# Fitting a nanobody to an Acidocella antidote protein

Greasy and charged side chains sit close together at this site. Its helices display phenylalanine, valine and methionine among acids and arginines, with a loop from the start of the chain alongside. A binder has to cover the nonpolar surface without stranding polar groups that would otherwise be satisfied by water.

The target is a plasmid maintenance system antidote protein from an unclassified Acidocella, possibly just one domain of it: MNAAVHPGQFLRVEVVDRHGLTVGEAADVLGVTRQALSAVLNGRASLTPDMALRFEKAFGTPLDRLLMMQTQHDIALTRSRAADLRVSAFRPKQPPQQQPNLL

The starting binder is a 120-residue nanobody: DVQLVESGGGLVQAGGSLGLSCAASGTISEDYVAGWYRQAPGKQREMVATSGLDGGTTYADSAKGRFTISRDNAKNTVYLQMNSLKPEDTAVYYCNYLVFGPNGGLGGYWGQGTQVTVSS

Computed backbone of the complex, before any changes:
């Protein structure tokens, strides 16, 4: 089951490949380095608001849609690592318990 | 939850043709990108063809003119017609769906793969 994918996979397929661009050519269009773009497309770096805006300005991909994809990916990744974080739920003070009567 | 079922692989002689299909089961949105990828032994998985949200298609240089991707949205099925097959097309072929969910997230699904073998 391959849910909650990084937006880079969508950007590679639907934007970069659809326009027949190499990663280097797409990076030139976006005004970024090839290394920075490659990191996003391969899911090694988050899609930042700045990068998402560049995609919208250059290719028309809606900024809101891109940032929601990244947010949902971050939520899924964070939840998968919940066991690594040792934080217990806060427990409110309990009311005193009544004791049974002794015979 | 989405499951993909691939079919149509097999053994064929060079110059022959094969049609692959990939049906998505379960509930999926109307918004999806589908594609075919392949991986030969010792090589990285590579894109073969994709069918996008607006009906546009993209082909790898190695597939252009020989392979055709198509889709039937009523059946949630994507097809790859492969003609003029060559031994270098020998690989495991995988379908992939990228599906937008109602929360704006992107779900990615891969098939199990189907073997295509092209003999000399």
């Amino acid at each position: 089951m391959n849910a909650a994918v990084h937006p880079g996979q969508f950007l590679r397929v639907e934007v970069v490949d659809r326009h027949g661009l190499t990663v280097g050519e797409a990076a030139d269009v976006l005004g970024v380095t090839r290394q920075a773009l490659s990191a996003v497309l391969n899911g090694r770096a988050s899609l930042t608001p700045d990068m998402a805006l560049r995609f919208e300005k250059a290719f028309g991909t809606p900024l809101d849609r891109l940032l929601m994809m990244q947010t949902q990916h971050d939520i899924a990744l964070t939840r998968s690592r919940a066991a690594d974080l040792r934080v217990s739920a806060f427990r409110p003070k309990q009311p005193p318990q009544q004791q049974p009567n002794l015979l | 939850d989405v499951q993909l079922v691939e079919s149509g692989g097999g053994l064929v002689q060079a110059g022959g043709s094969l049609g692959l299909s990939c049906a998505a089961s379960g509930t999926i949105s109307e918004d999806y990108v589908a594609g075919w990828y392949r991986q030969a032994p010792g090589k990285q998985r590579e894109m073969v063809a994709t069918s996008g949200l607006d009906g546009g298609t993209t082909y790898a240089d190695s597939a252009k003119g020989r392979f055709t991707i198509s889709r039937d949205n009523a059946k949630n099925t994507v097809y790859l017609q492969m003609n003029s097959l060559k031994p270098e097309d020998t690989a495991v072929y995988y379908c992939n769906y990228l599906v937008f969910g109602p929360n704006g997230g992107l779900g990615g699904y891969w098939g199990q793969g189907t073997q295509v073998t092209v003999s000399s």

All structures and binding outcomes here come from computation, and none is measured. Residues are numbered sequentially along each chain, not by an antibody scheme. Each round makes one swap in the binder and compares the result with the current lead, the best design so far.

## Round 1: G56H

Would you expect G56H to destabilise the complex? No, predicted stability stays about the same. The binder's Gly56, in CDR2, only grazes the target's Arg18, whereas histidine rests against it. The binder's Tyr37 also gains a hydrogen bond to the target's Gln9. The added contacts bring no clear benefit, so glycine stays.

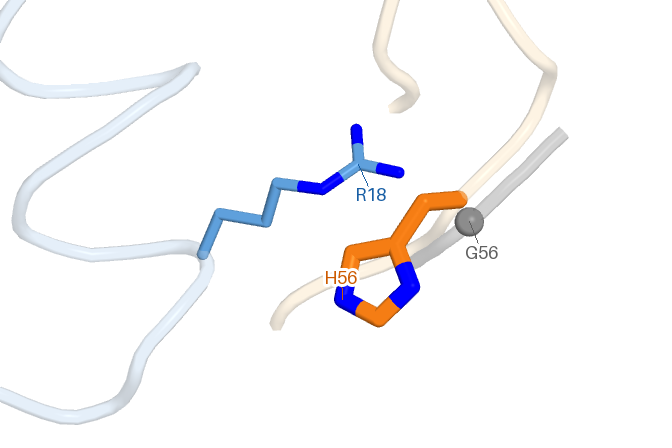
G56H beside the target's Arg18, with the old side chain in gray, the new one in orange and target residues in blue. Only one of the repeated predictions is pictured each time, with dashes for its possible hydrogen bonds; the description keeps to bonds found in a majority of the models.

## Round 2: L98F

Does L98F strengthen the binder's hold? No, predicted binding gets much weaker. Leu98, in the binder's CDR3, lies against the target's Gln9, and phenylalanine also reaches Phe10, Val13 and Glu14. Meanwhile the binder's Thr50 and Leu53 lose touch with the target's Val13 and Phe10, respectively. The ring may win its contacts by displacing its neighbours.

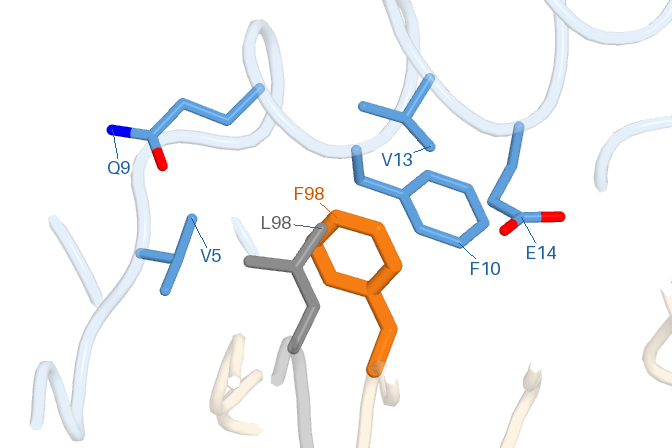
L98F with the target's Val5, Gln9, Phe10, Val13 and Glu14.

## Round 3: L106W

True or false: L106W makes the nanobody a weaker binder. True, it is predicted to be far weaker. Leu106, in CDR3, forms a backbone-to-backbone hydrogen bond with the target's Val5, while its side chain nestles against Val5 and Met69. The tryptophan variant has no reliable modelled pose. Its large ring system plausibly cannot fit while the backbones stay paired.

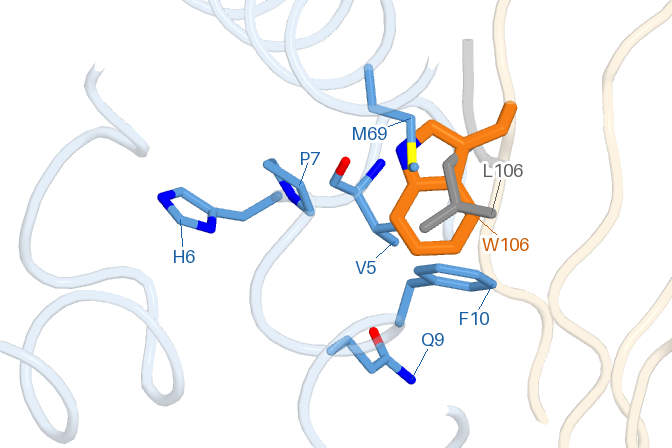
L106W laid onto the current lead's pose, near the target's Val5, Phe10 and Met69.

## Round 4: G52V

Is binding gained or reduced with G52V? Reduced, in the prediction. The binder's Gly52, in CDR2, just brushes the target's Glu14 and Arg18, and valine presses on both. The binder's Asp54 moves away from the like charge of the target's Glu14, yet the design still loses. Valine may cover these charged residues while offering them no polar partner.

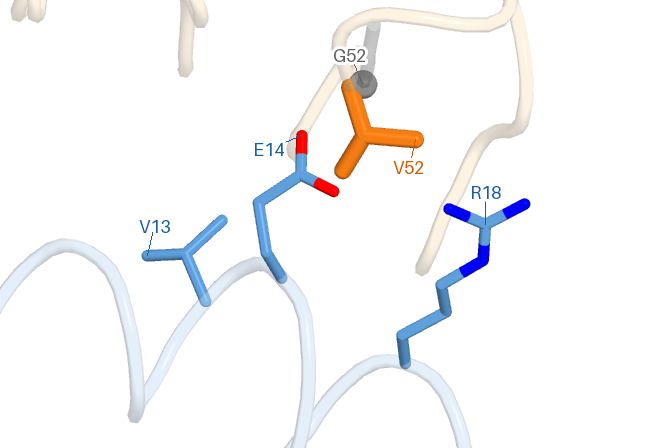
G52V with the target's Val13, Glu14 and Arg18.

## Round 5: G52D

Would the G52D variant outcompete the current lead? No, it is predicted to lose by a wide margin. Where glycine skims the target's Glu14 and Arg18, aspartate leaves the binder without a dependable pose. An acid could pair with Arg18, but repulsion from Glu14 probably outweighs that, especially with the binder's Asp54 already nearby.

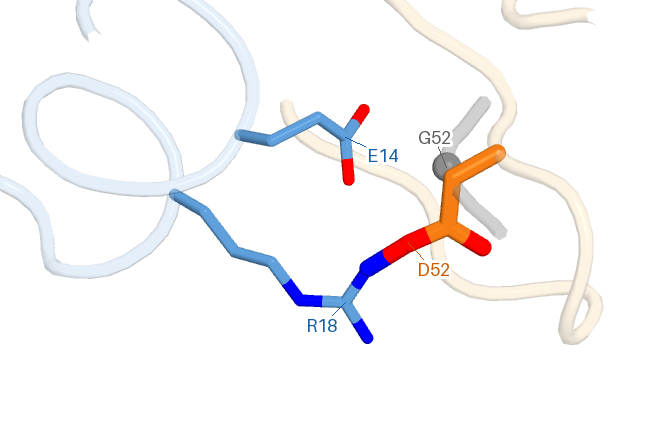
G52D with the target's Glu14 and Arg18.

## Round 6: T58N

What happens to binding in the T58N variant? It is predicted to stay put. Thr58, in the binder's CDR2, leans on the target's Asp17, while asparagine hydrogen-bonds to that residue's backbone. One modest contact appears to replace another of similar worth, and threonine is kept.

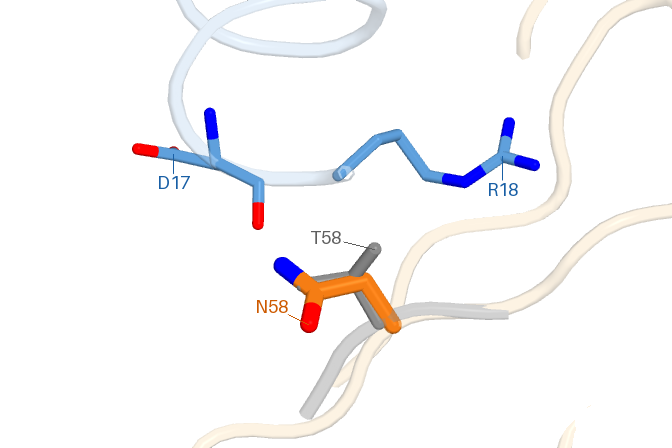
T58N with the target's Asp17 and Arg18.

## Round 7: Y109Q

Would you expect Y109Q to destabilise the complex? Yes, the model has it strongly destabilised. Tyr109, in the binder's CDR3, has only a glancing contact with the target's Asn2, yet with glutamine no trustworthy pose emerges. So small a contact does not explain the loss. The ring may instead support the shape of CDR3.

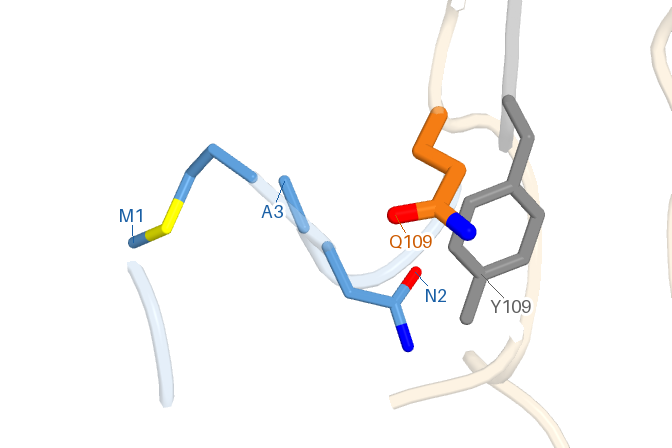
Y109Q with the target's Met1, Asn2 and Ala3.

## Round 8: L106P

Does L106P strengthen the binder's hold? No, computed binding falls sharply. The leucine's backbone bond to the target's Val5 and its contacts with Val5 and Met69 give way to an uncertain pose. Proline has no backbone NH and restricts the chain's geometry, so it probably disrupts the pairing with the target's loop.

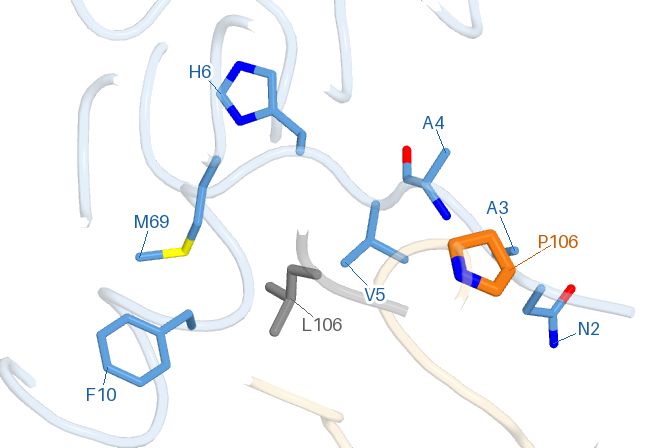
L106P laid onto the current lead's pose, near the target's Ala4, Val5, Phe10 and Met69.

## Round 9: L106I

True or false: L106I makes the nanobody a weaker binder. True, predicted binding drops, though less than with tryptophan or proline. Isoleucine keeps the backbone bond to the target's Val5 and the contacts with Val5 and Met69, and adds Phe10. The binder's Gly108 even gains a backbone bond to the target's Ala3. These contacts do not account for the decline, but branching closer to the backbone may fit less comfortably.

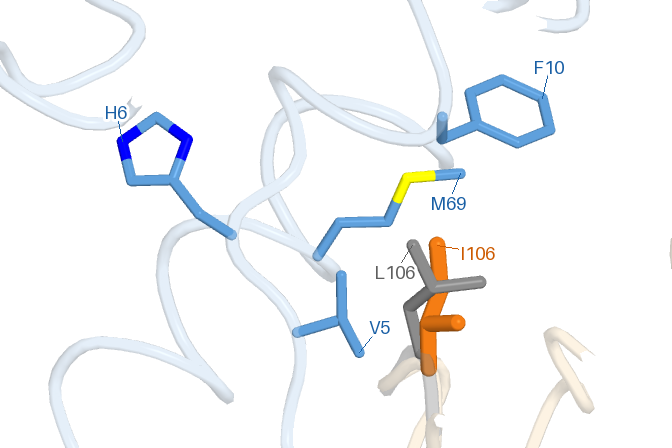
L106I with the target's Val5, His6, Phe10 and Met69.

## Round 10: N103E

Is binding gained or reduced with N103E? Neither, as predicted binding is essentially unchanged. Asn103, in the binder's CDR3, rests on the target's Gln72 and hydrogen-bonds to it through both backbone and side chain. Glutamate keeps only the backbone bond, which suggests that the side chain contributes little. Asparagine stays.

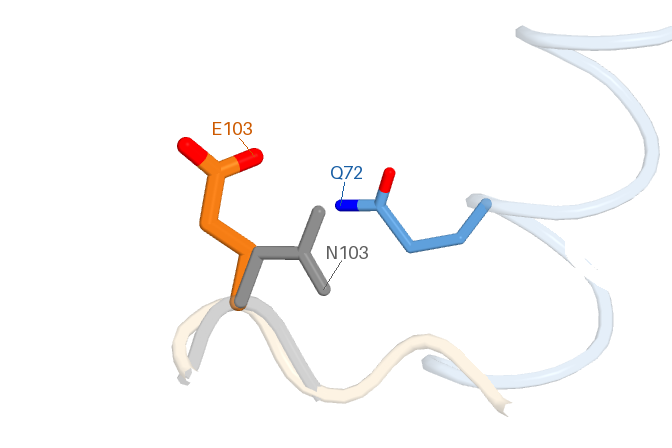
N103E with the target's Gln72.

## Round 11: G56E

Would the G56E variant outcompete the current lead? Plausibly not, as they look evenly matched in the model. Glutamate lies against the target's Arg18, which glycine hardly reaches, but no salt bridge appears. The binder's Thr58 also loses contact with the target's Asp17. An opposite charge nearby is no guarantee of a gain, and glycine remains.

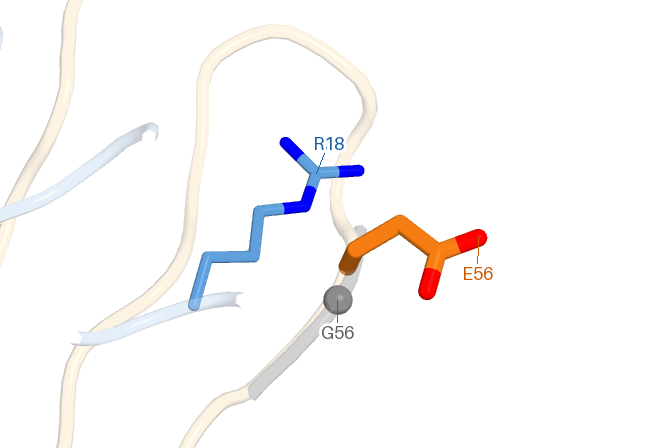
G56E with the target's Arg18.

## Round 12: G101L

What happens to binding in the G101L variant? It is predicted to go up, and this becomes the current lead. Gly101, in the binder's CDR3, has no consistent target contact, while leucine lightly touches the target's Ala3 and Ala4. The binder's Leu98 now reaches the target's Phe10, which the binder's Leu53 leaves, and the salt bridge from the binder's Asp31 to the target's Arg65 disappears.

Such light contacts hardly explain the gain alone. Replacing a flexible glycine may steady CDR3 and seat it better.

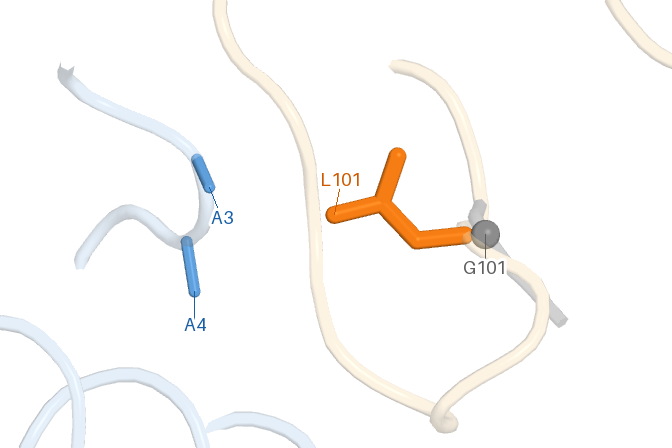
G101L with the target's Ala3 and Ala4.

## Round 13: L98G

Would you expect L98G to destabilise the complex? Yes, severely, according to the prediction. In the current lead, which carries G101L, the binder's Leu98 sits against the target's Gln9 and Phe10. With glycine the model finds no convincing pose. Removing the side chain probably leaves a hole in the interface and loosens the loop.

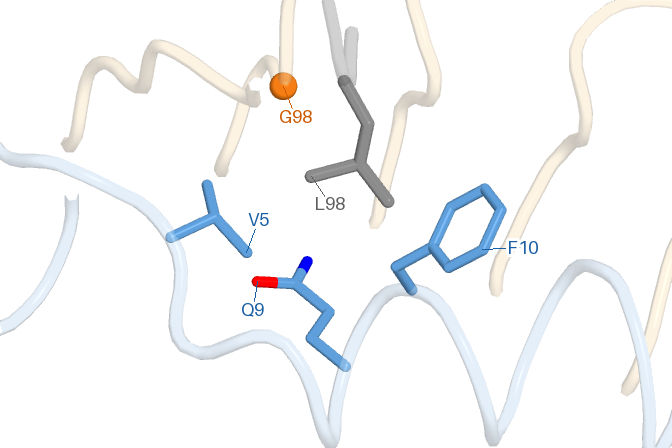
L98G with the target's Val5, Gln9 and Phe10.

## Round 14: L98V

Does L98V strengthen the binder's hold? No, modelled binding gets weaker. Valine touches the target's Val5 instead of Gln9 and Phe10. The binder's Val33 also loses the target's Phe10, and the binder's Leu53 loses a backbone hydrogen bond to the target's Glu14. New contacts with the target's Asn2 and Ala3 do not compensate. Valine seems too short to do leucine's job.

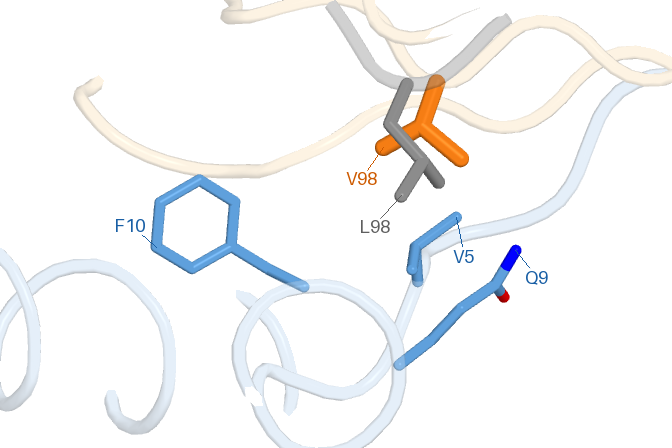
L98V with the target's Val5, Gln9 and Phe10.

## Round 15: L98F

True or false: L98F weakens the binder when Leu101 is present. True, predicted binding falls, though less steeply than in round 2. Phenylalanine keeps leucine's contacts with the target's Gln9 and Phe10 and adds Val13, but the binder's Val33 comes away from Phe10. With smaller and larger residues both losing, leucine's size and shape appear to suit this space.

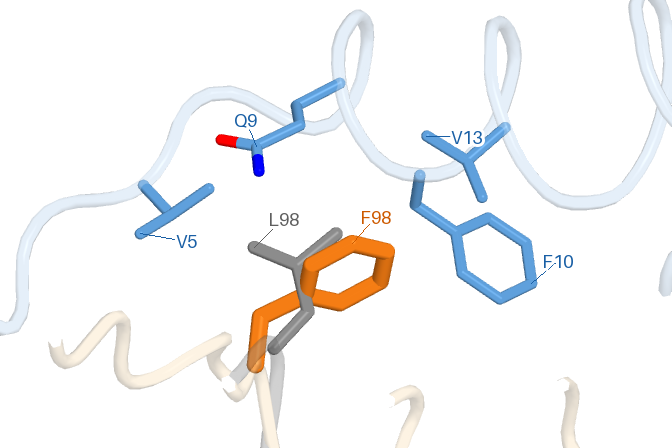
L98F with the target's Val5, Gln9, Phe10 and Val13.

## Round 16: L53R

Is binding gained or reduced with L53R? The model says reduced. Leu53, in the binder's CDR2, makes a backbone hydrogen bond to the target's Glu14. Arginine loses that bond and ends up near the target's Arg65, another positive charge. The binder's Gly56 and Thr58 also lose hydrogen bonds to the target's Arg18. Repulsion may be shifting the whole loop.

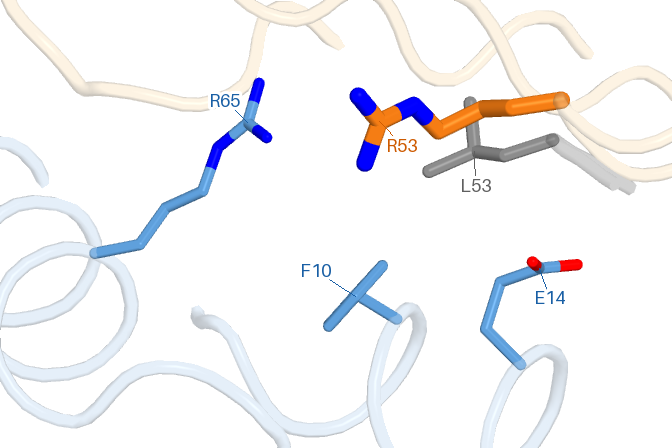
L53R with the target's Phe10, Glu14 and Arg65.

## Round 17: G52N

Would the G52N variant outcompete the current lead? Yes, it is predicted to, and it takes over as the lead. Where glycine scarcely meets the target's Glu14 and Arg18, asparagine fits against both and hydrogen-bonds to Glu14 and the backbone of Val13. The binder's Leu101 settles onto the target's Ala4, although the binder's Val33, Thr50 and Gly56 give up contacts.

A neutral amide can donate hydrogen bonds that valine's side chain cannot, and it avoids aspartate's charge. That probably explains the difference, though those two swaps were made before G101L.

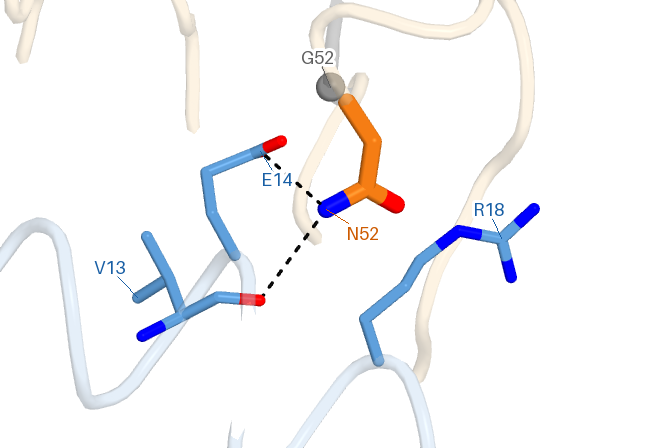
G52N with the target's Val13, Glu14 and Arg18.

## Round 18: G56H

What happens to binding with G56H, now that Leu101 and Asn52 are present? It is predicted to go down, so glycine stays. Histidine again turns a faint touch on the target's Arg18 into close contact, and the binder's Thr50 regains the target's Val13. The contacts do not reveal why a once-neutral swap now costs something. Histidine may crowd the region around Arg18, which the binder's Asn52 also occupies.

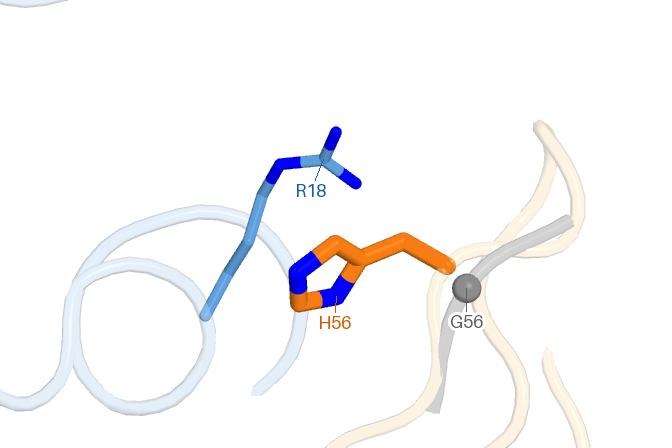
G56H with the target's Arg18.

## What this target wants from a binder

The best design carries G52N+G101L. It is predicted to bind far better than the starting nanobody, and its interface is modelled with confidence.

Its sequence is: DVQLVESGGGLVQAGGSLGLSCAASGTISEDYVAGWYRQAPGKQREMVATSNLDGGTTYADSAKGRFTISRDNAKNTVYLQMNSLKPEDTAVYYCNYLVFLPNGGLGGYWGQGTQVTVSS

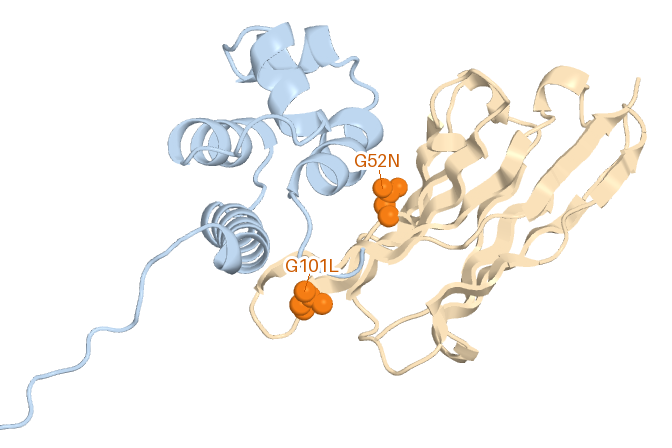
The whole final complex, with the target in pale blue, the binder in pale orange and the side chains changed by G52N+G101L as orange spheres.

In CDR3, the predictions favor leucine at three positions. Leu98 covers the target's Gln9 and Phe10, Leu101 rests on its Ala4, and Leu106 touches its Val5 and Phe10 while pairing with the Val5 backbone. They also favor keeping the binder's Tyr109 over glutamine. The binder's Phe100 spans the target's Phe10, Arg65 and Met69, and the binder's Tyr37 and Asn96 hydrogen-bond to the target's Gln9, but no swap tests these three.

In CDR2, the predictions favor a neutral hydrogen-bonding residue, Asn52, facing the target's Glu14 and Arg18. Beside it, the binder's Leu53 lies on the target's Phe10 and Glu14, and the binder's Asp54 forms a salt bridge with the target's Arg18. Binder positions 58 and 103 each tolerate the polar alternative tried, while neither replacement at 56 improves on glycine.

The predictions disfavor shrinking or enlarging the binder's Leu98, and putting tryptophan, proline or even isoleucine at 106. They also argue against valine or aspartate at 52, arginine at 53, and histidine at 56 once Asn52 is in place. Extra contact alone often brings no predicted gain here, and shape and polarity seem to matter more.